# Editing a minibinder against an SCP2 domain-containing protein

The starting design was a helical minibinder of 91 residues that laid its second and third helices against an SCP2 domain-containing protein from Obtectomera.

Target sequence: MGASQSEPVNISKAELVKRIKRRLSSVDVQKAKEVGGIFAFHVIKGTSVYSWTLDLNAVTVYEGEPEDEPDTVFTLTEHYFKQLVQGKEDPRSIMQAGRCSVTGDIMRAMKLEPYIRLD

Starting binder sequence: MLRYRRFDEAFYIARSRFLSNPDMSEAELEFLEAVLSSALRSLYSEYFSMIDSGASKEDISEVEDVIRRYSRLFNRVMRKLVRERAREEED

Here is the predicted structure of the unmutated complex.
Amino acid sequence: MGASQSEPVNISKAELVKRIKRRLSSVDVQKAKEVGGIFAFHVIKGTSVYSWTLDLNAVTVYEGEPEDEPDTVFTLTEHYFKQLVQGKEDPRSIMQAGRCSVTGDIMRAMKLEPYIRLD
Amino acid sequence: MLRYRRFDEAFYIARSRFLSNPDMSEAELEFLEAVLSSALRSLYSEYFSMIDSGASKEDISEVEDVIRRYSRLFNRVMRKLVRERAREEED
């Protein structure tokens, strides 16, 4: 439980991973594996950068960098990352607003949204 | 190709400025971030327009190459900006 009452989106990093894992357990695993790939998210929070990995080959998510070279790397602020996982923005919209950088496979990045949304 | 010459020229100016000044201030890094962000916005818009209209693989690959260069520099600038903000917070 968060100690701050003024931060309604104060979800711990571990809690965020748990929620995304729960989402992944309800997706079509065959379709997720057809998208495939390893997506690294570099999320900027103030003076720190945090890493998350979505592995659509194993259909899992975890904190930290992937062991293998990722197919796609997203770099964005925590604000926009939260909008992405809340379904308020999609990858294309954030990219077109100039609010994230995507290196690697951009076409694959367009297909990841159903697998990271919390709702 | 002449199609992206202005983007290429702007990229190499930004890259040169970034590399030639390893002690860029937070304000200078923020300005550079804004310049790169603006360019990426335009490049992604063109990329998705090409996808939507069914442009050739060659045309799409050309804009992807420009995006790749800008994205890599943007990531370097952003990491340094975060590092600079952390340093100033300690001081």

Binder helix 2 faced a mostly helical patch of the target. Its Phe48 sat against target Arg92, Met95, Gln96 and Met110, while its Tyr44 rested on target Met95 and hydrogen bonded to the backbone of Val102. Binder Tyr47 covered target Ile106 and Met107, and binder Ile51 also met Met107. At one end of this stretch, binder Asp52 formed a salt bridge with target Arg92. At the other, binder Ser37 and Arg41 engaged target Gly98 and Ala97, respectively.

Helix 3 ran from target Ile106 across a set of strands to the loop carrying Thr47, using binder Ile67, Phe74, Asn75, Met78, Val82 and Glu89.

All structures and effects on binding here were computed, so they are plausible guesses rather than measurements. Each design was made from the best one so far, called the incumbent.

## S45N

The helix 2 edit S45N was predicted to be beneficial. Binder Ser45 had only grazed target Gln96, whereas asparagine lay against that residue and hydrogen bonded to its side chain and backbone. The likely advantage was reach, with a longer side chain closing a gap that serine left open. This design became the incumbent.

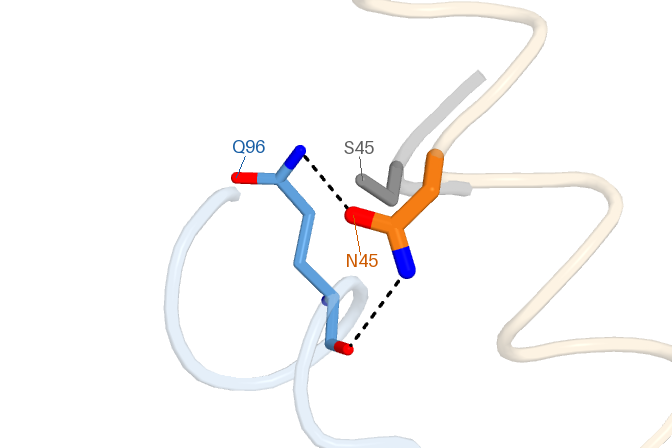
S45N beside target Gln96, with the old side chain in gray, the new one in orange and the target in blue. Dashes in these pictures mark polar contacts in a single prediction; the text follows the consensus of the predictions, so the two can differ.

## S71G

With S71G, in helix 3, computed binding went down. Binder Ser71 had rested on target Thr103, but glycine only brushed Ser101 and Thr103, and binder Asn45 lost its hydrogen bond to the target Gln96 backbone. Glycine offers no side chain and tends to loosen helices, and either could have contributed. Ser71 stayed.

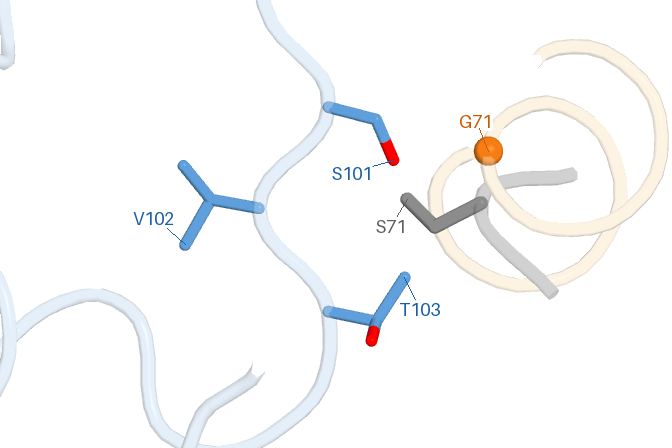
S71G with target Ser101, Val102 and Thr103.

## I67L

I67L came out ahead in the prediction and was carried forward. The contacts did not readily explain why: in helix 3, leucine touched target Ile106 less than isoleucine had, although distant binder Glu89 gained packing against target Thr47. Leucine generally suits a helix better than beta-branched isoleucine, so the benefit may have arisen within the binder itself.

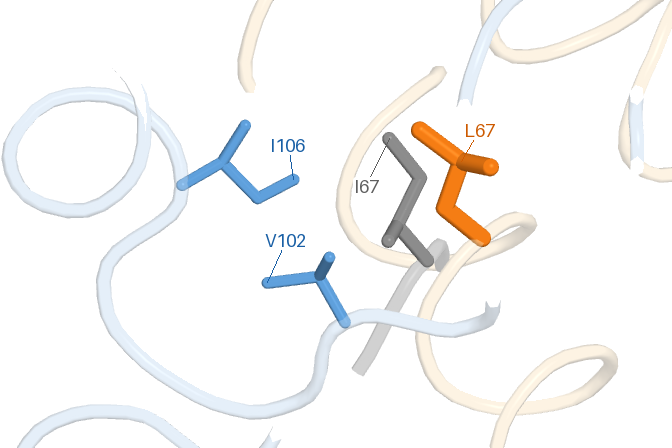
I67L near target Val102 and Ile106.

## R68N + R79K

The paired helix 3 edits R68N + R79K raised computed binding. Binder Arg68 had lacked a consistent partner, whereas Asn68 hydrogen bonded to the backbone of target Gly104, a loop residue accessible to a short amide. Lys79, in contrast, gave up the hydrogen bond that arginine had made to target His42.

Nearby, binder Leu67 settled against target Ile106, and target Thr103 gained a hydrogen bond from binder Ser71 and packing from binder Arg72. This stretch of helix seemed to fit more closely, though neither edit was tested alone. Both joined the incumbent.

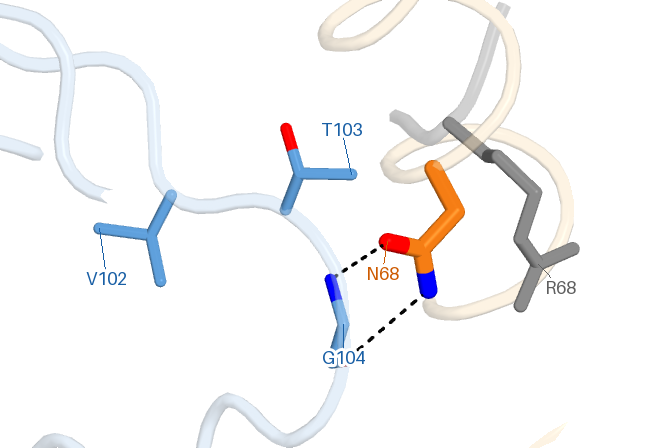
R68N with target Val102, Thr103 and Gly104.

## F48H

F48H, in helix 2, was predicted to be deleterious. Histidine kept the same target neighbors as phenylalanine: Arg92, Met95, Gln96 and Met110. Around it, binder Tyr47 lost target Met107, and binder Ser71 shifted from target Thr103 toward Ser101 and Val102. A smaller, more polar ring was probably a poorer match for the greasy methionine side chains. Phe48 was retained.

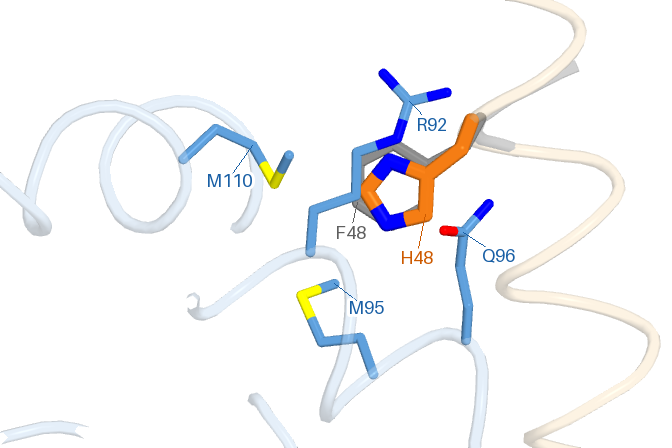
F48H among target Arg92, Met95, Gln96 and Met110.

## N75V

The N75V design fell behind the incumbent in the prediction and was dropped. From helix 3, binder Asn75 had hydrogen bonded to target Thr75, Ser101 and Thr103, all hydroxyl-bearing strand residues. Valine still leaned on target Thr75, but its side chain cannot form hydrogen bonds, which presumably left this polar surface less well satisfied.

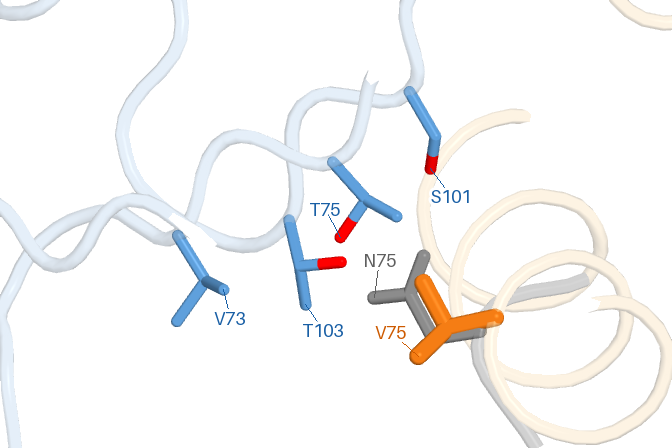
N75V facing target Val73, Thr75, Ser101 and Thr103.

## E89A

E89A was predicted to be neutral. Binder Glu89, near the end of helix 3, had lain against target Thr47, which alanine scarcely reached. That contact at the rim apparently contributed little, as might be expected where a helix often frays. The incumbent was unchanged.

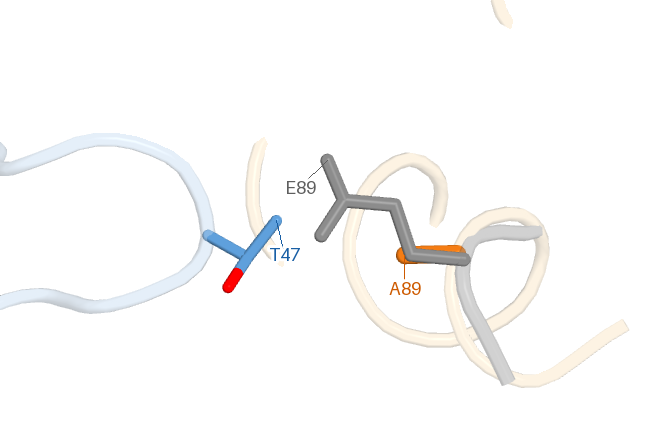
E89A beside target Thr47.

## F48D + N75H

Combining F48D + N75H sent computed binding sharply down. The edits replaced binder Phe48, which had covered target Met95 and Met110, and binder Asn75, which had bonded to the target's strand hydroxyls. The binder could no longer be placed reliably, so the new contacts were unknown. A charged aspartate on a hydrophobic patch was a plausible cause, but the histidine may have shared the blame. Neither edit was kept.

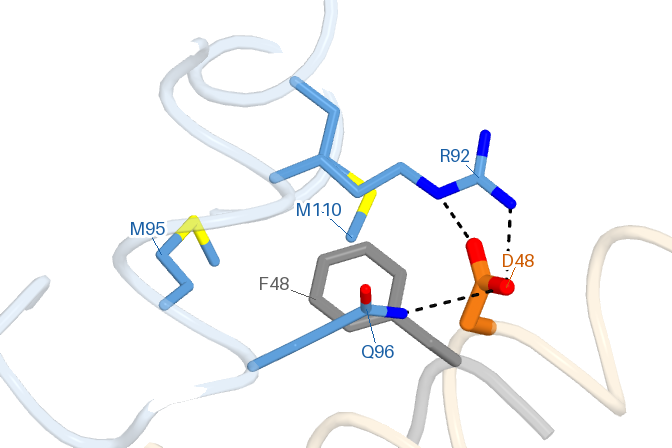
F48D with target Arg92, Met95, Gln96 and Met110.

## Y44V

Y44V, in helix 2, came out behind in the prediction. Binder Tyr44 had both covered target Met95 and reached the backbone of Val102 with a hydrogen bond. Valine touched target Met95 and Gln96 but lost that bond, and neighboring binder Asn45 lost part of its contact with Gln96. Tyrosine's long ring and polar tip probably suited this junction of helix and strand, and it stayed.

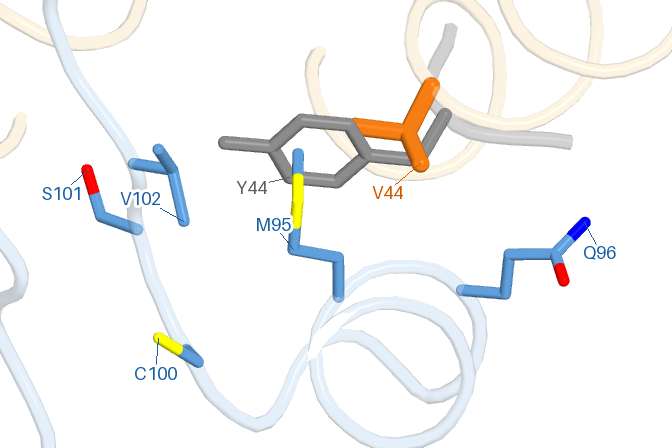
Y44V with target Met95, Gln96, Cys100, Ser101 and Val102.

## N45L

Computed binding held about level with N45L. Leucine preserved the packing against target Gln96 without asparagine's hydrogen bonds, while binder Arg41 picked up a bond to the Gln96 backbone. Either covering Gln96 mattered more than bonding to it, or the arginine compensated. The incumbent kept Asn45.

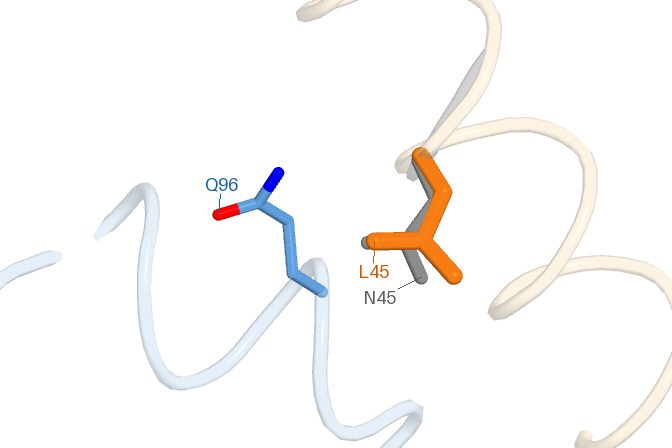
N45L next to target Gln96.

## R41K + E64Q

Together, R41K + E64Q were predicted to be neutral. On helix 2, lysine lay against target Ala97 and Gly98 just as arginine had. On helix 3, Glu64 had only skimmed target Met107, while Gln64 hydrogen bonded to the target Gly104 backbone. Binder Leu67, however, lost its packing against target Ile106. Gains and losses may have canceled, and the pair was not adopted.

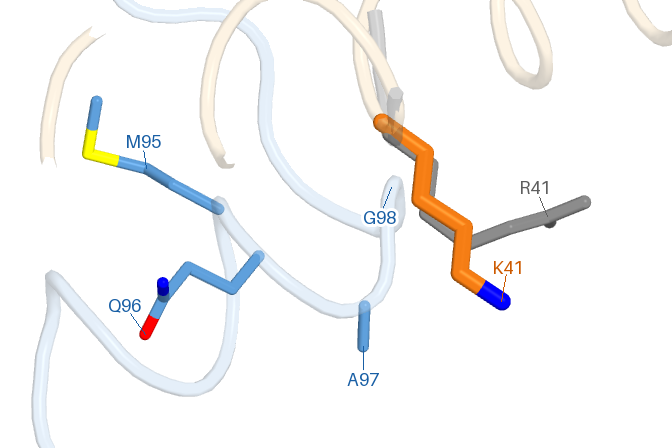
R41K near target Met95, Gln96, Ala97 and Gly98.

## N45H

N45H roughly tied with the incumbent in the prediction. Histidine kept the packing and backbone hydrogen bond to target Gln96 but lost the bond to its side chain, and binder Tyr44 gained contact with Gln96. With asparagine, leucine and histidine faring alike, sufficient size seemed more important here than a particular bonding pattern. Asn45 remained.

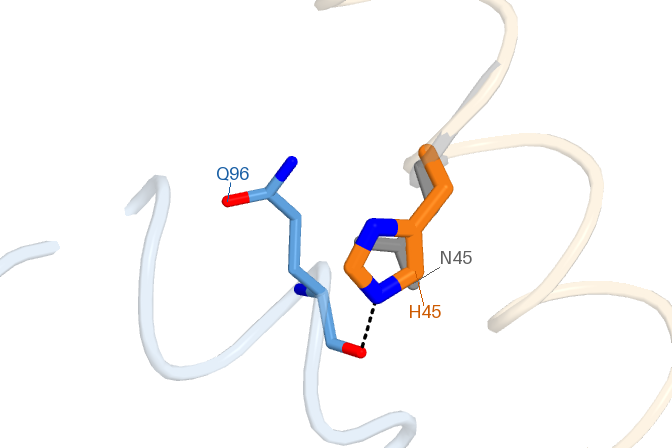
N45H alongside target Gln96.

## R41Q

R41Q made little difference to computed binding and was set aside. Glutamine retained arginine's contacts with target Ala97 and Gly98 and added a hydrogen bond to the Gln96 backbone, while binder Glu89 gained one to target Thr47. The positive charge appeared dispensable, and the new bonds may simply have replaced bonds to water.

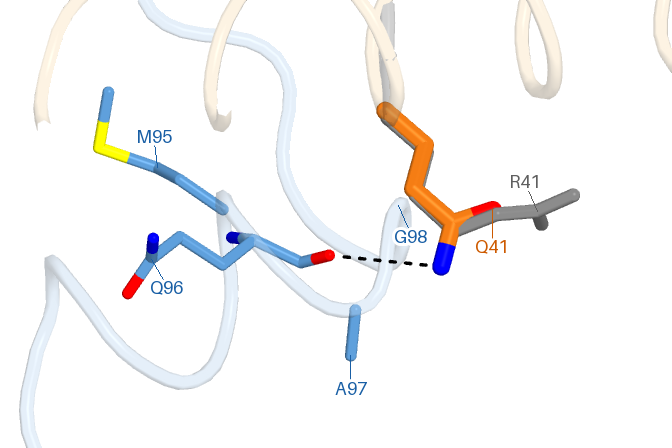
R41Q with target Met95, Gln96, Ala97 and Gly98.

## N75D

The prediction for N75D was neutral. Aspartate kept a hydrogen bond to target Thr75 and exchanged target Ser101 and Thr103 for His42. Binder Tyr44, Phe74 and Lys79 also gained packing against the target's strands. Set beside the valine result, this suggested that the site favored a short, hydrogen-bonding side chain but allowed a choice of partners. Binder Asn75 stayed.

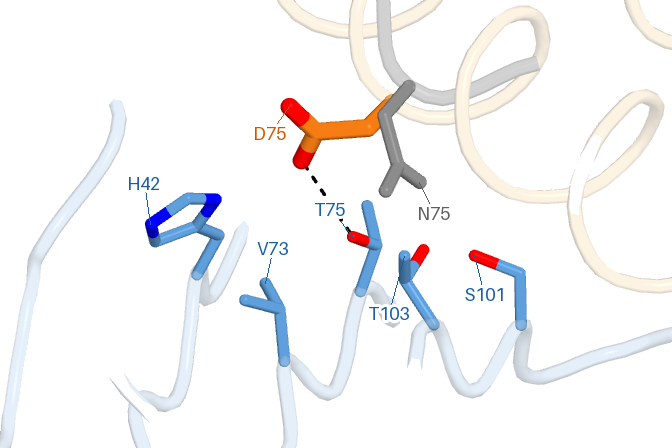
N75D facing target His42, Val73, Thr75, Ser101 and Thr103.

## E89Q

E89Q left computed binding essentially unchanged and was not carried forward. Glutamine rested on target Thr47 as glutamate had. Since alanine had also been tolerated, neither charge nor length seemed important at this end of helix 3.

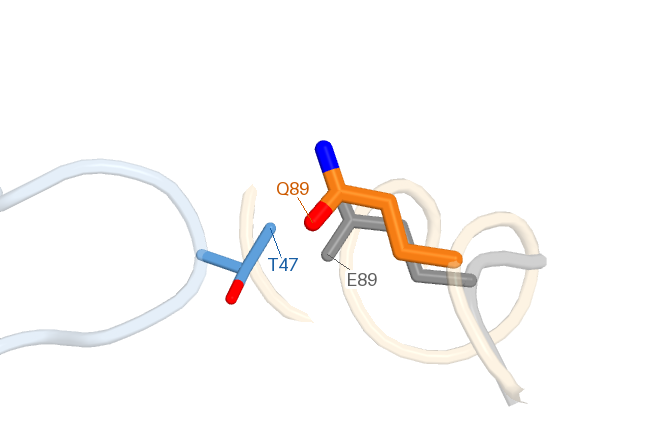
E89Q next to target Thr47.

## I51W

I51W, in helix 2, came out about even in the prediction. Tryptophan met target Met107, as isoleucine had, and its much larger ring found no additional partner. There was apparently room for the bulk but no reward for it, so the incumbent kept Ile51.

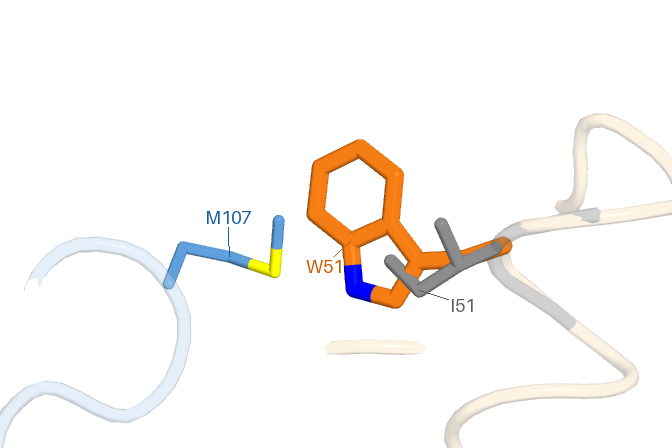
I51W beside target Met107.

## F48Q

F48Q was predicted to be strongly deleterious. Glutamine still touched target Arg92 and Gln96 but lost Met95 and Met110, and the salt bridge from binder Asp52 to target Arg92 disappeared. Histidine, which had kept the methionine contacts, had cost less. Covering those methionines with a nonpolar ring was therefore probably the main job of binder Phe48, which stayed in place.

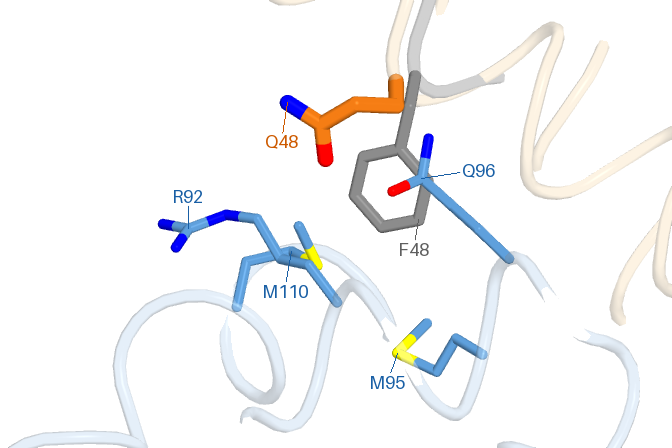
F48Q among target Arg92, Met95, Gln96 and Met110.

## V82A

With V82A, in helix 3, computed binding went up. Binder Val82 had pressed against target Ile44, Thr47, Ser48 and Val49, whereas alanine touched only Thr47. Elsewhere, binder Tyr44 gained target Ser101, binder Phe74 gained target Thr75, and binder Asn75 traded its hydrogen bond to target Ser101 for one to His42. Binder Arg41 and Leu67 lost some packing.

The small, helix-friendly alanine may have let helix 3 settle more comfortably on the strands. This design became the incumbent.

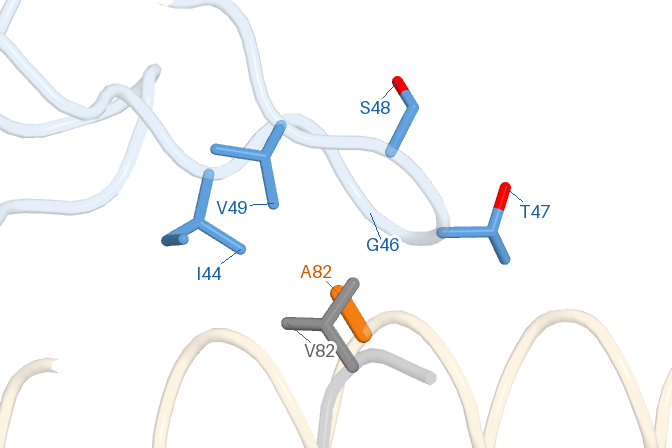
V82A with target Ile44, Gly46, Thr47, Ser48 and Val49.

## S45N + I67L + R68N + R79K + V82A

The best design overall carried S45N + I67L + R68N + R79K + V82A. It came out far ahead of the start in the prediction, and its interface was modeled with confidence.

Final binder sequence: MLRYRRFDEAFYIARSRFLSNPDMSEAELEFLEAVLSSALRSLYNEYFSMIDSGASKEDISEVEDVLNRYSRLFNRVMKKLARERAREEED

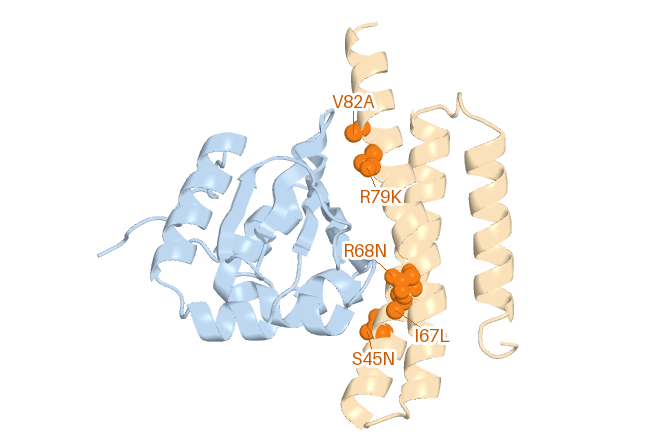
The whole final complex, with the target in pale blue, the binder in pale orange and the side chains that differ from the start as orange spheres.

## What this target wants from a binder

The predictions favored an aromatic center on binder helix 2. Phenylalanine at position 48 covered target Met95 and Met110, and tyrosine at 44 linked target Met95 to the Val102 backbone. Beside them, binder position 45 did best with a side chain large enough to lie against target Gln96, whether polar or not.

Along helix 3, the predictions favored short polar side chains facing the target's strands: serine at binder position 71 and asparagine or aspartate at 75. They also preferred leucine to isoleucine at 67 and alanine to valine at 82, even though both edits reduced direct contact. Binder Asn68, which reached the target Gly104 backbone, was supported only in combination with Lys79. Binder positions 41, 51 and 89 tolerated the replacements tried without any predicted gain.

The choices to avoid, by these predictions, were glycine at binder position 71, valine in place of the hydrogen-bonding residues at 44 or 75, and above all a polar side chain in place of Phe48.